# Refining a minibinder against an Ekhidna tetratricopeptide repeat protein

The starting design is a helical minibinder of 64 residues with no reliably predicted position on its target, a tetratricopeptide repeat-containing protein from Ekhidna. All structures here are predicted, and every outcome comes from scoring their interfaces rather than from measurement.

Target sequence: MRKNLFILFTALCSITVLANGQFEKAMGKNIPAMFTAETPEALQGVINQLNRIGEAETNRWEPYYYIAFGYIRMSDMHENGEEKDRFLDLALEAVEKAENIKPNDSELEAMRGYVHMMRLVVDPATRGMKYSGMAFASFQKAVQLDPTNPRAHYLLGRMQYGTAQFMGAGDGGACESFANAKALFAEEENADNPLAPTWGNETNNEVISMICEKGGE

Starting binder sequence: MSIEEIAEKMVKKAVKYAKNEEELKQLVYFEFLSFVINNYDPEEIKELRKFLKKKLKEYFEKRE

Predicted complex (target, then binder):
Amino acid sequence: MRKNLFILFTALCSITVLANGQFEKAMGKNIPAMFTAETPEALQGVINQLNRIGEAETNRWEPYYYIAFGYIRMSDMHENGEEKDRFLDLALEAVEKAENIKPNDSELEAMRGYVHMMRLVVDPATRGMKYSGMAFASFQKAVQLDPTNPRAHYLLGRMQYGTAQFMGAGDGGACESFANAKALFAEEENADNPLAPTWGNETNNEVISMICEKGGE
Amino acid sequence: MSIEEIAEKMVKKAVKYAKNEEELKQLVYFEFLSFVINNYDPEEIKELRKFLKKKLKEYFEKRE
């Protein structure tokens, strides 16, 4: 009985390891492809691959996180507002699927805020008050959920800067947010989780260089 | 499209929906915020702000 039970336990561990190894390999291929796809057709193909991975690995949130990012990119690739909104609906749906697996997550809340921010961009004149409020709330919640999330600080900084610049009020605290993000990007490690989000560092450094290194406006 | 043309388009769009001066400024603010969300070049942002202020001033002067 003990020998047979040990054999069964070992076989289950072996199956789990193979499943995780195949998952990480498939994600490792598709995450870079999502960020580098240059046409709607190529990007949709990658999103479809990520969806198949998520359907096969129902306890993993990461496929849906990157599907959401992919659909934000799809929205940005189109000019028609109705098409942009259709892709943002799909992005929000992906965020919600990921939240069902991993609730109260800082990266997912930051992604939700990103969707709200892009919703504002589609029609600022009619949506600005509602969606700017929702984007700010999501980014602030993302910081509260994990103060070490550099993407949340970066995205919050982008909203702060836009508001302050319109008012002629300097950076509105944005440069502090970008500095926090920079320090956190430098401390960010993903050696044990290669699927964790890592984007934003280069853009945050560009923004600091352009906006924060002199003479407020 | 030039930054001045972008500013003109933004004000025209905001005028379409605004009911008063305060609302017009608010709607122009959201158009500006949308631009900054997509573009973080400080020279373009500064130029856009200048043209928006100019176009708003011209609009209000016509209504007097």

Each candidate makes one or more replacements in the best binder so far, called the parent, and is compared with it.

## 1. V28→W, K46→H and R49→Q

Problem: Binder V28 lies in helix 2, and K46 and R49 in helix 3, all without dependable contacts. What do V28→W, K46→H and R49→Q do?

Solution: The candidate ranks about the same, and the parent stays. Adding a large ring and trimming positive charge leaves the placement uncertain.

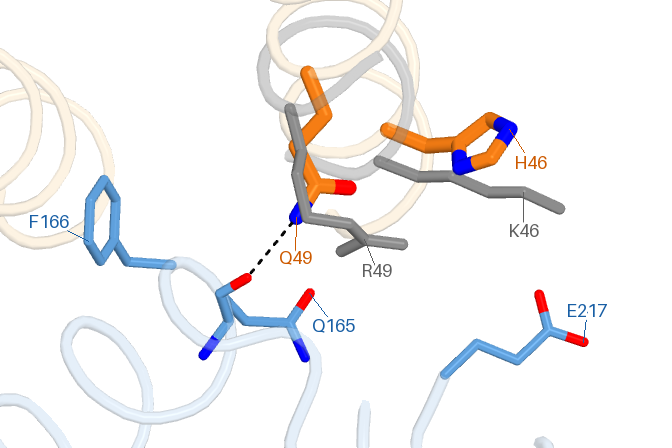
R49→Q and K46→H near target Q165, F166 and E217, with old side chains gray, new ones orange and target residues blue. The close-ups each come from a single predicted structure, whose polar contacts are dashed; a bond that most other predictions lack is treated as absent in the text.

## 2. F32→R and R49→H

Problem: Neither F32 in binder helix 2 nor R49 has an established partner. How do F32→R and R49→H fare?

Solution: The pair ranks worse and is dropped. With neither design reliably placed, contacts cannot explain the difference.

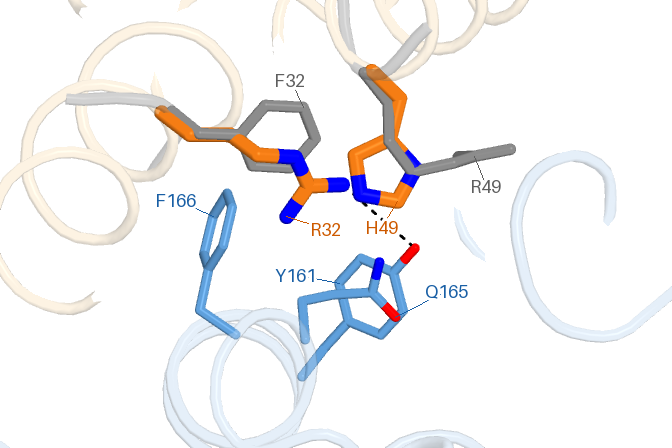
F32→R and R49→H near target Y161, Q165 and F166, with the old binder laid onto the new pose.

## 3. E31→Y

Problem: E31→Y trades an acid in binder helix 2, its contacts unknown, for an aromatic ring. What follows?

Solution: The predicted effect is roughly neutral, so the parent remains. The binder still has no settled position.

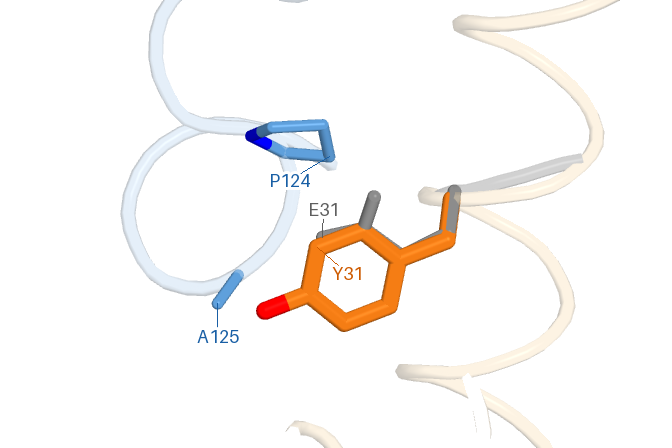
E31→Y beside target P124 and A125.

## 4. F32→H and L33→F

Problem: Binder F32 and L33 are neighbours in helix 2, again without defined partners. What happens with F32→H and L33→F?

Solution: The candidate ranks far better and becomes the parent. Binder H32 rests against target Q165 and F166 and hydrogen-bonds to the F166 backbone. Binder F33 nestles among target L120, S132, M159, G162 and T163. Its ring plausibly fills a largely nonpolar hollow where glycine leaves room, though neither replacement can be credited alone.

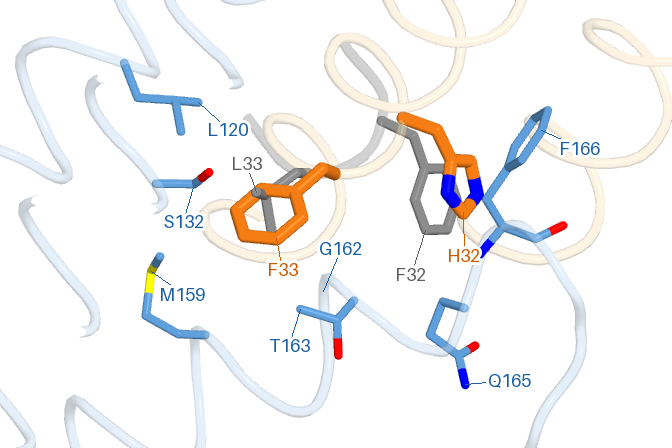
L33→F and F32→H among target L120, S132, M159, G162, T163, Q165 and F166.

## 5. E31→W and R49→S

Problem: Binder E31 touches target P124 and hydrogen-bonds to the A125 backbone. Binder R49 hydrogen-bonds to the target's Q165 backbone and lies against F166 and G168. How do E31→W and R49→S compare?

Solution: The candidate is far inferior by the score and is discarded. Its placement becomes uncertain. Serine probably cannot match arginine's reach, and tryptophan may crowd the interface.

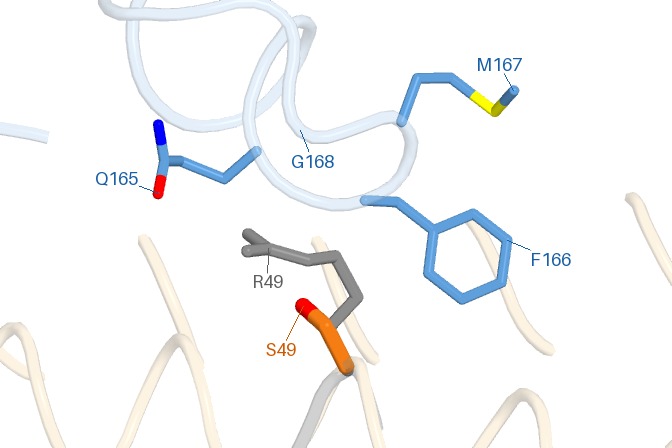
R49→S near target Q165, F166, M167 and G168, with the candidate laid onto the parent's pose.

## 6. F30→Y and Y40→P

Problem: F30 in binder helix 2 meets target G128 and M129. Y40, in a binder loop, hydrogen-bonds to target R158 and touches it, V207 and M210. What comes of F30→Y and Y40→P?

Solution: The predicted effect is strongly negative, and the parent stays. No dependable binding arrangement remains. Proline removes an aromatic ring and constrains the loop, while a hydroxyl at 30 may be awkward to bury; either could be responsible.

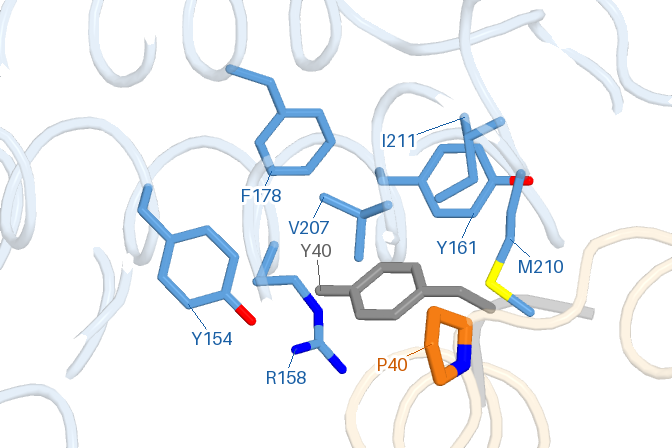
Y40→P near target Y154, R158, V207, M210 and I211.

## 7. E31→S, F33→Y and K53→R

Problem: Binder E31 contacts target P124 and A125, and binder F33 occupies the hollow around target G162. K53 in binder helix 3 touches target F166 and hydrogen-bonds to its backbone. Where do E31→S, F33→Y and K53→R rank?

Solution: Together they rank far worse and are dropped. The binder loses its defined position. A hydroxyl may suit the hollow poorly, but this candidate cannot separate the three effects.

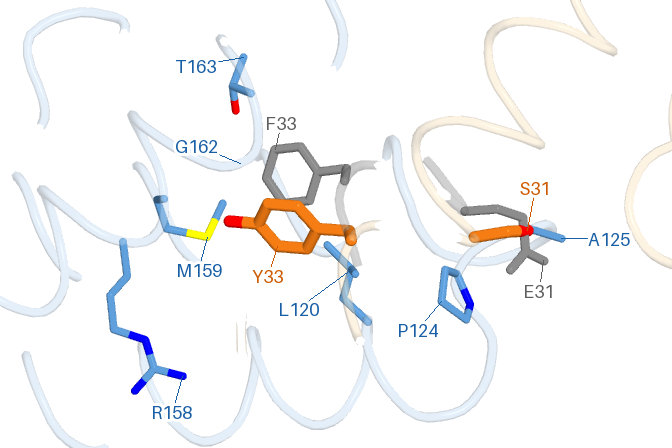
F33→Y and E31→S near target L120, P124, A125, M159, G162 and T163.

## 8. V36→L

Problem: V36 in binder helix 2 sits against target Y161, G162 and Q165. What does the extra carbon of V36→L do?

Solution: It is expected to hurt greatly, so valine stays. This replacement alone makes the placement unreliable, suggesting that the helices approach too closely here to admit leucine.

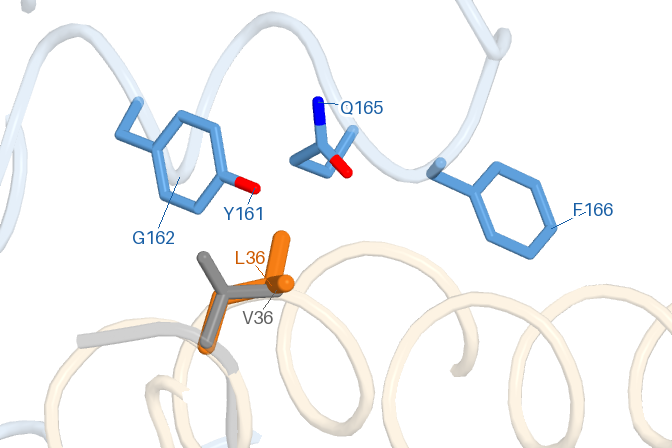
V36→L near target Y161, G162, Q165 and F166, with the candidate laid onto the parent's pose.

## 9. Y29→I, F33→L and I45→A

Problem: Y29 in binder helix 2 touches target T163 and F166 and hydrogen-bonds to the T163 backbone. Binder F33 sits in its hollow, and I45 in helix 3 meets target Q165. What is the effect of Y29→I, F33→L and I45→A?

Solution: The candidate is far inferior by the score, leaving the parent in place. Its position is no longer dependable. Shrinking three interface side chains at once probably removes too much packing.

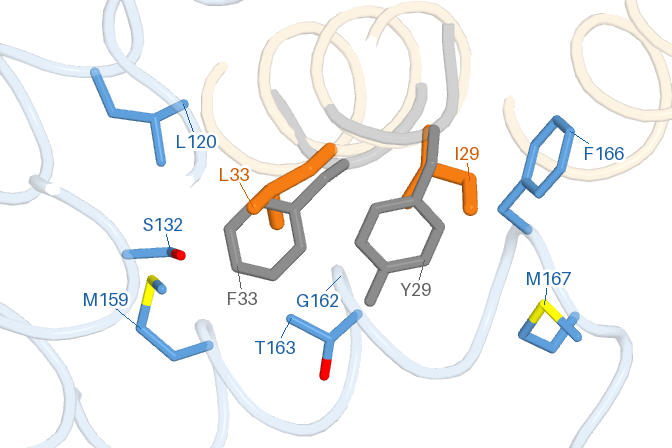
F33→L and Y29→I near target L120, S132, M159, G162, T163 and F166.

## 10. K53→Y

Problem: Binder K53 lies along target F166 and hydrogen-bonds to its backbone. How does K53→Y fare?

Solution: It ranks about level with the parent and is not adopted. Tyrosine keeps both interactions, which suggests that positive charge is not essential here.

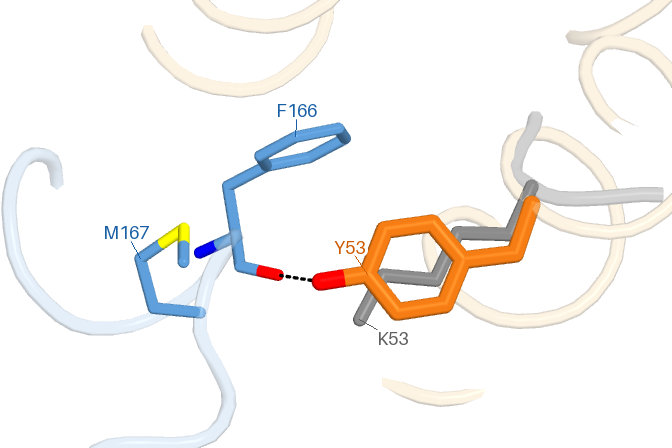
K53→Y beside target F166 and M167.

## 11. S34→A

Problem: S34 in binder helix 2 touches target P124. What happens when S34→A removes its hydroxyl?

Solution: The predicted effect is positive, and this becomes the parent. Alanine contacts target V121 as well as P124. It likely suits these nonpolar neighbours, and it generally favors helices more than serine does. The gain comes despite binder E31 now lying near the similarly charged target D123.

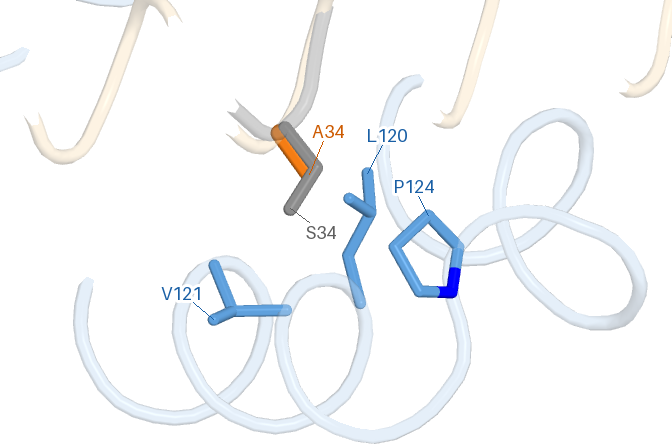
S34→A beside target L120, V121 and P124.

## 12. K53→R

Problem: Binder K53 still has its contact and backbone hydrogen bond with target F166. What does K53→R do on its own?

Solution: The candidate ranks far worse, and lysine stays. Arginine only grazes target F166, and the hydrogen bond disappears. Since tyrosine is tolerated in candidate 10, geometry is a likelier cause than bulk alone.

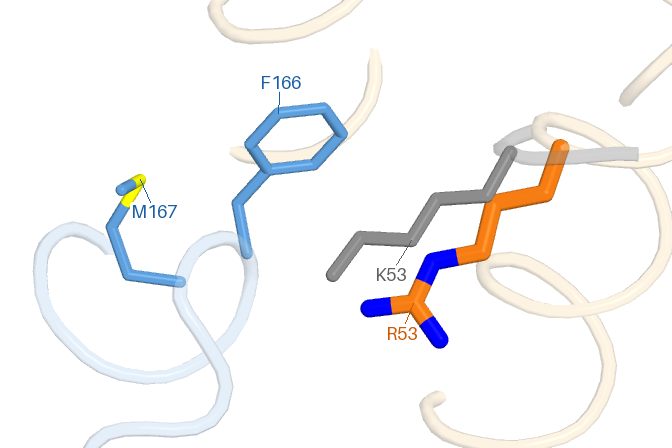
K53→R beside target F166 and M167.

## 13. I37→L

Problem: I37 in binder helix 2 contacts target M117, V121 and M159, and its backbone hydrogen-bonds to target R158. Does moving the side-chain branch with I37→L matter?

Solution: The candidate is superior by the score and is carried forward. Leucine keeps those interactions and also leans on target R158. Binder Y40 exchanges its hydrogen bonds to target Y154 and R158 for one to E206. Leucine's shape may fit this patch better, or its preference for helices may contribute.

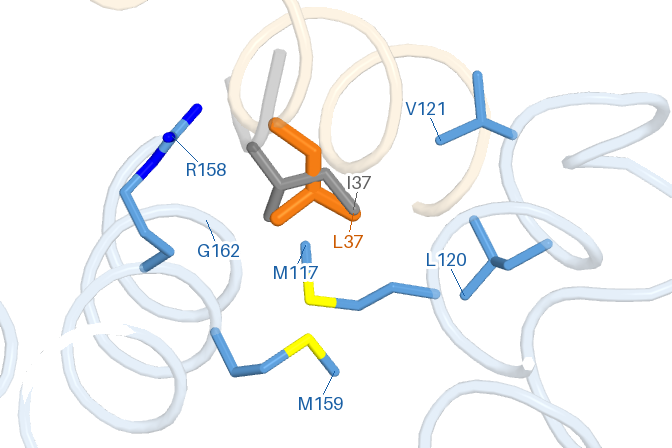
I37→L among target M117, L120, V121, R158, M159 and G162.

## 14. K25→Y

Problem: K25 in binder helix 2 has no consistent contact with the target. What follows from K25→Y?

Solution: The replacement is expected to help and joins the parent. The new ring reaches target F166, probably covering more of a nonpolar side chain that several binder residues already surround.

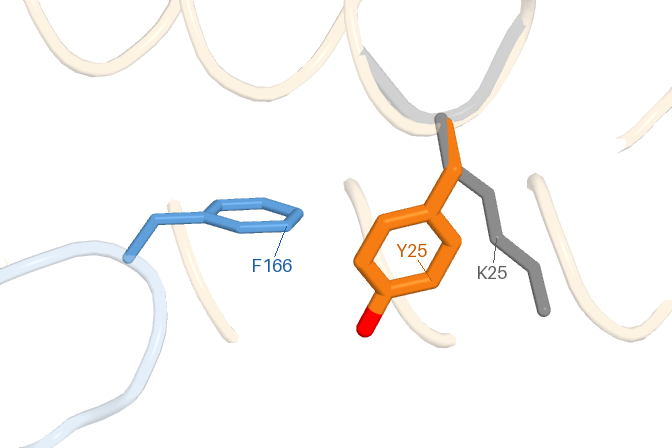
K25→Y beside target F166.

## 15. Y29→F and Y40→P

Problem: Binder Y29 touches target T163 and F166 and hydrogen-bonds to the T163 backbone. Binder Y40 spans target R158, E206, V207, M210 and I211, hydrogen-bonding to E206. How do Y29→F and Y40→P compare?

Solution: The candidate ranks worse, so both tyrosines stay. Binder F29 keeps its packing and P40 touches only target V207, M210 and I211; both hydrogen bonds vanish. Binder Y25 and L52 also lose target F166, and binder L37 loses target V121. These losses plausibly explain the decline, though each replacement's share is unknown.

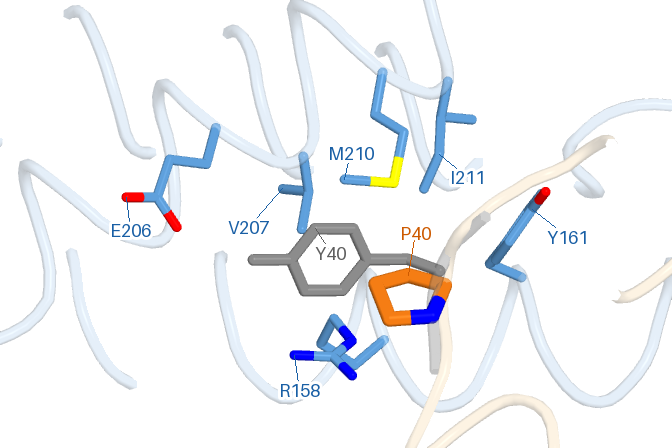
Y40→P near target R158, Y161, E206, V207, M210 and I211.

## 16. Q26→L, N38→Q and E43→D

Problem: In binder helix 2, Q26 contacts target M129, while N38 just brushes target V121 and R158. E43 in binder helix 3 has no regular target partner. What do Q26→L, N38→Q and E43→D bring?

Solution: The candidate ranks better, and all three are kept. Binder L26 meets target M129, binder Q38 settles against target V121, and binder D43 still lacks a partner. Binder Y25 also gains target M167. Leucine may suit methionine better, and glutamine reaches farther than asparagine, but neither effect is isolated.

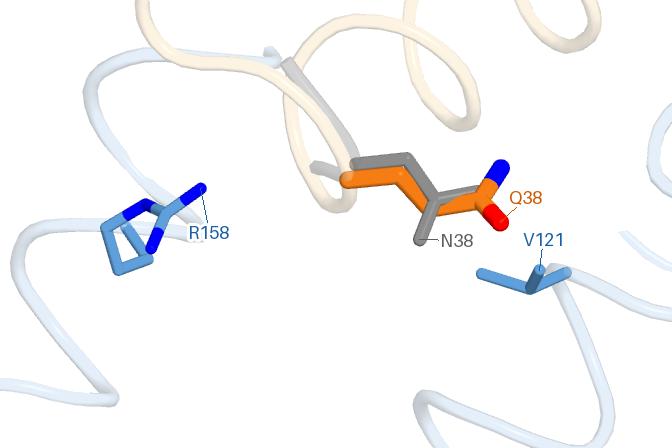
N38→Q beside target V121 and R158.

## The resulting design

Candidate 16 is the best overall, ranking far better than the start, with a confidently predicted interface. It carries K25→Y, Q26→L, F32→H, L33→F, S34→A, I37→L, N38→Q and E43→D.

Final binder sequence: MSIEEIAEKMVKKAVKYAKNEEELYLLVYFEHFAFVLQNYDPDEIKELRKFLKKKLKEYFEKRE

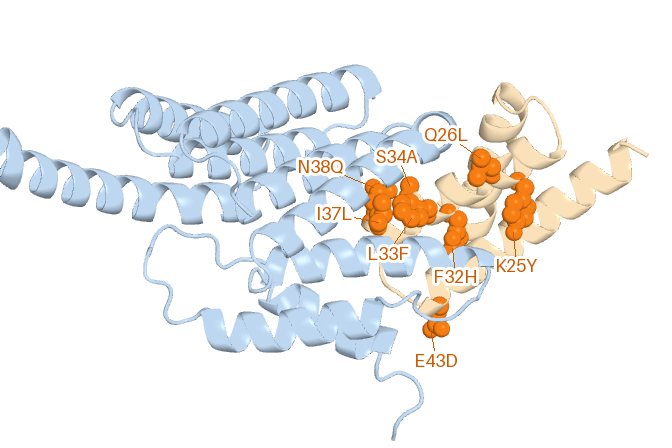
The whole final complex, with the target pale blue, the binder pale orange and side chains that differ from the start as orange spheres.

## What this target wants

The predictions favor a largely nonpolar face on binder helix 2. At its centre, phenylalanine at 33, introduced together with histidine at 32, sits among target L120, M159 and G162. Nearby, single replacements support alanine at 34 against target V121 and P124, compact valine at 36 against target G162, and leucine at 37 against target M117 and M159.

The models also favor surrounding target F166, using binder Y25, V28, Y29, H32, R49, L52 and K53. Binder Y29, R49 and K53 add hydrogen bonds to the target backbone, and tyrosine can also supply the one at 53. In the binder loop, tyrosine at 40 covers target V207, M210 and I211 while hydrogen-bonding to E206.

The clearest replacements to avoid are V36→L and K53→R, each predicted to be very costly despite looking conservative. Proline at 40, tyrosine or leucine at 33, serine at 49 and loss of tyrosine at 29 also appear in lower-ranked candidates, though only alongside other changes.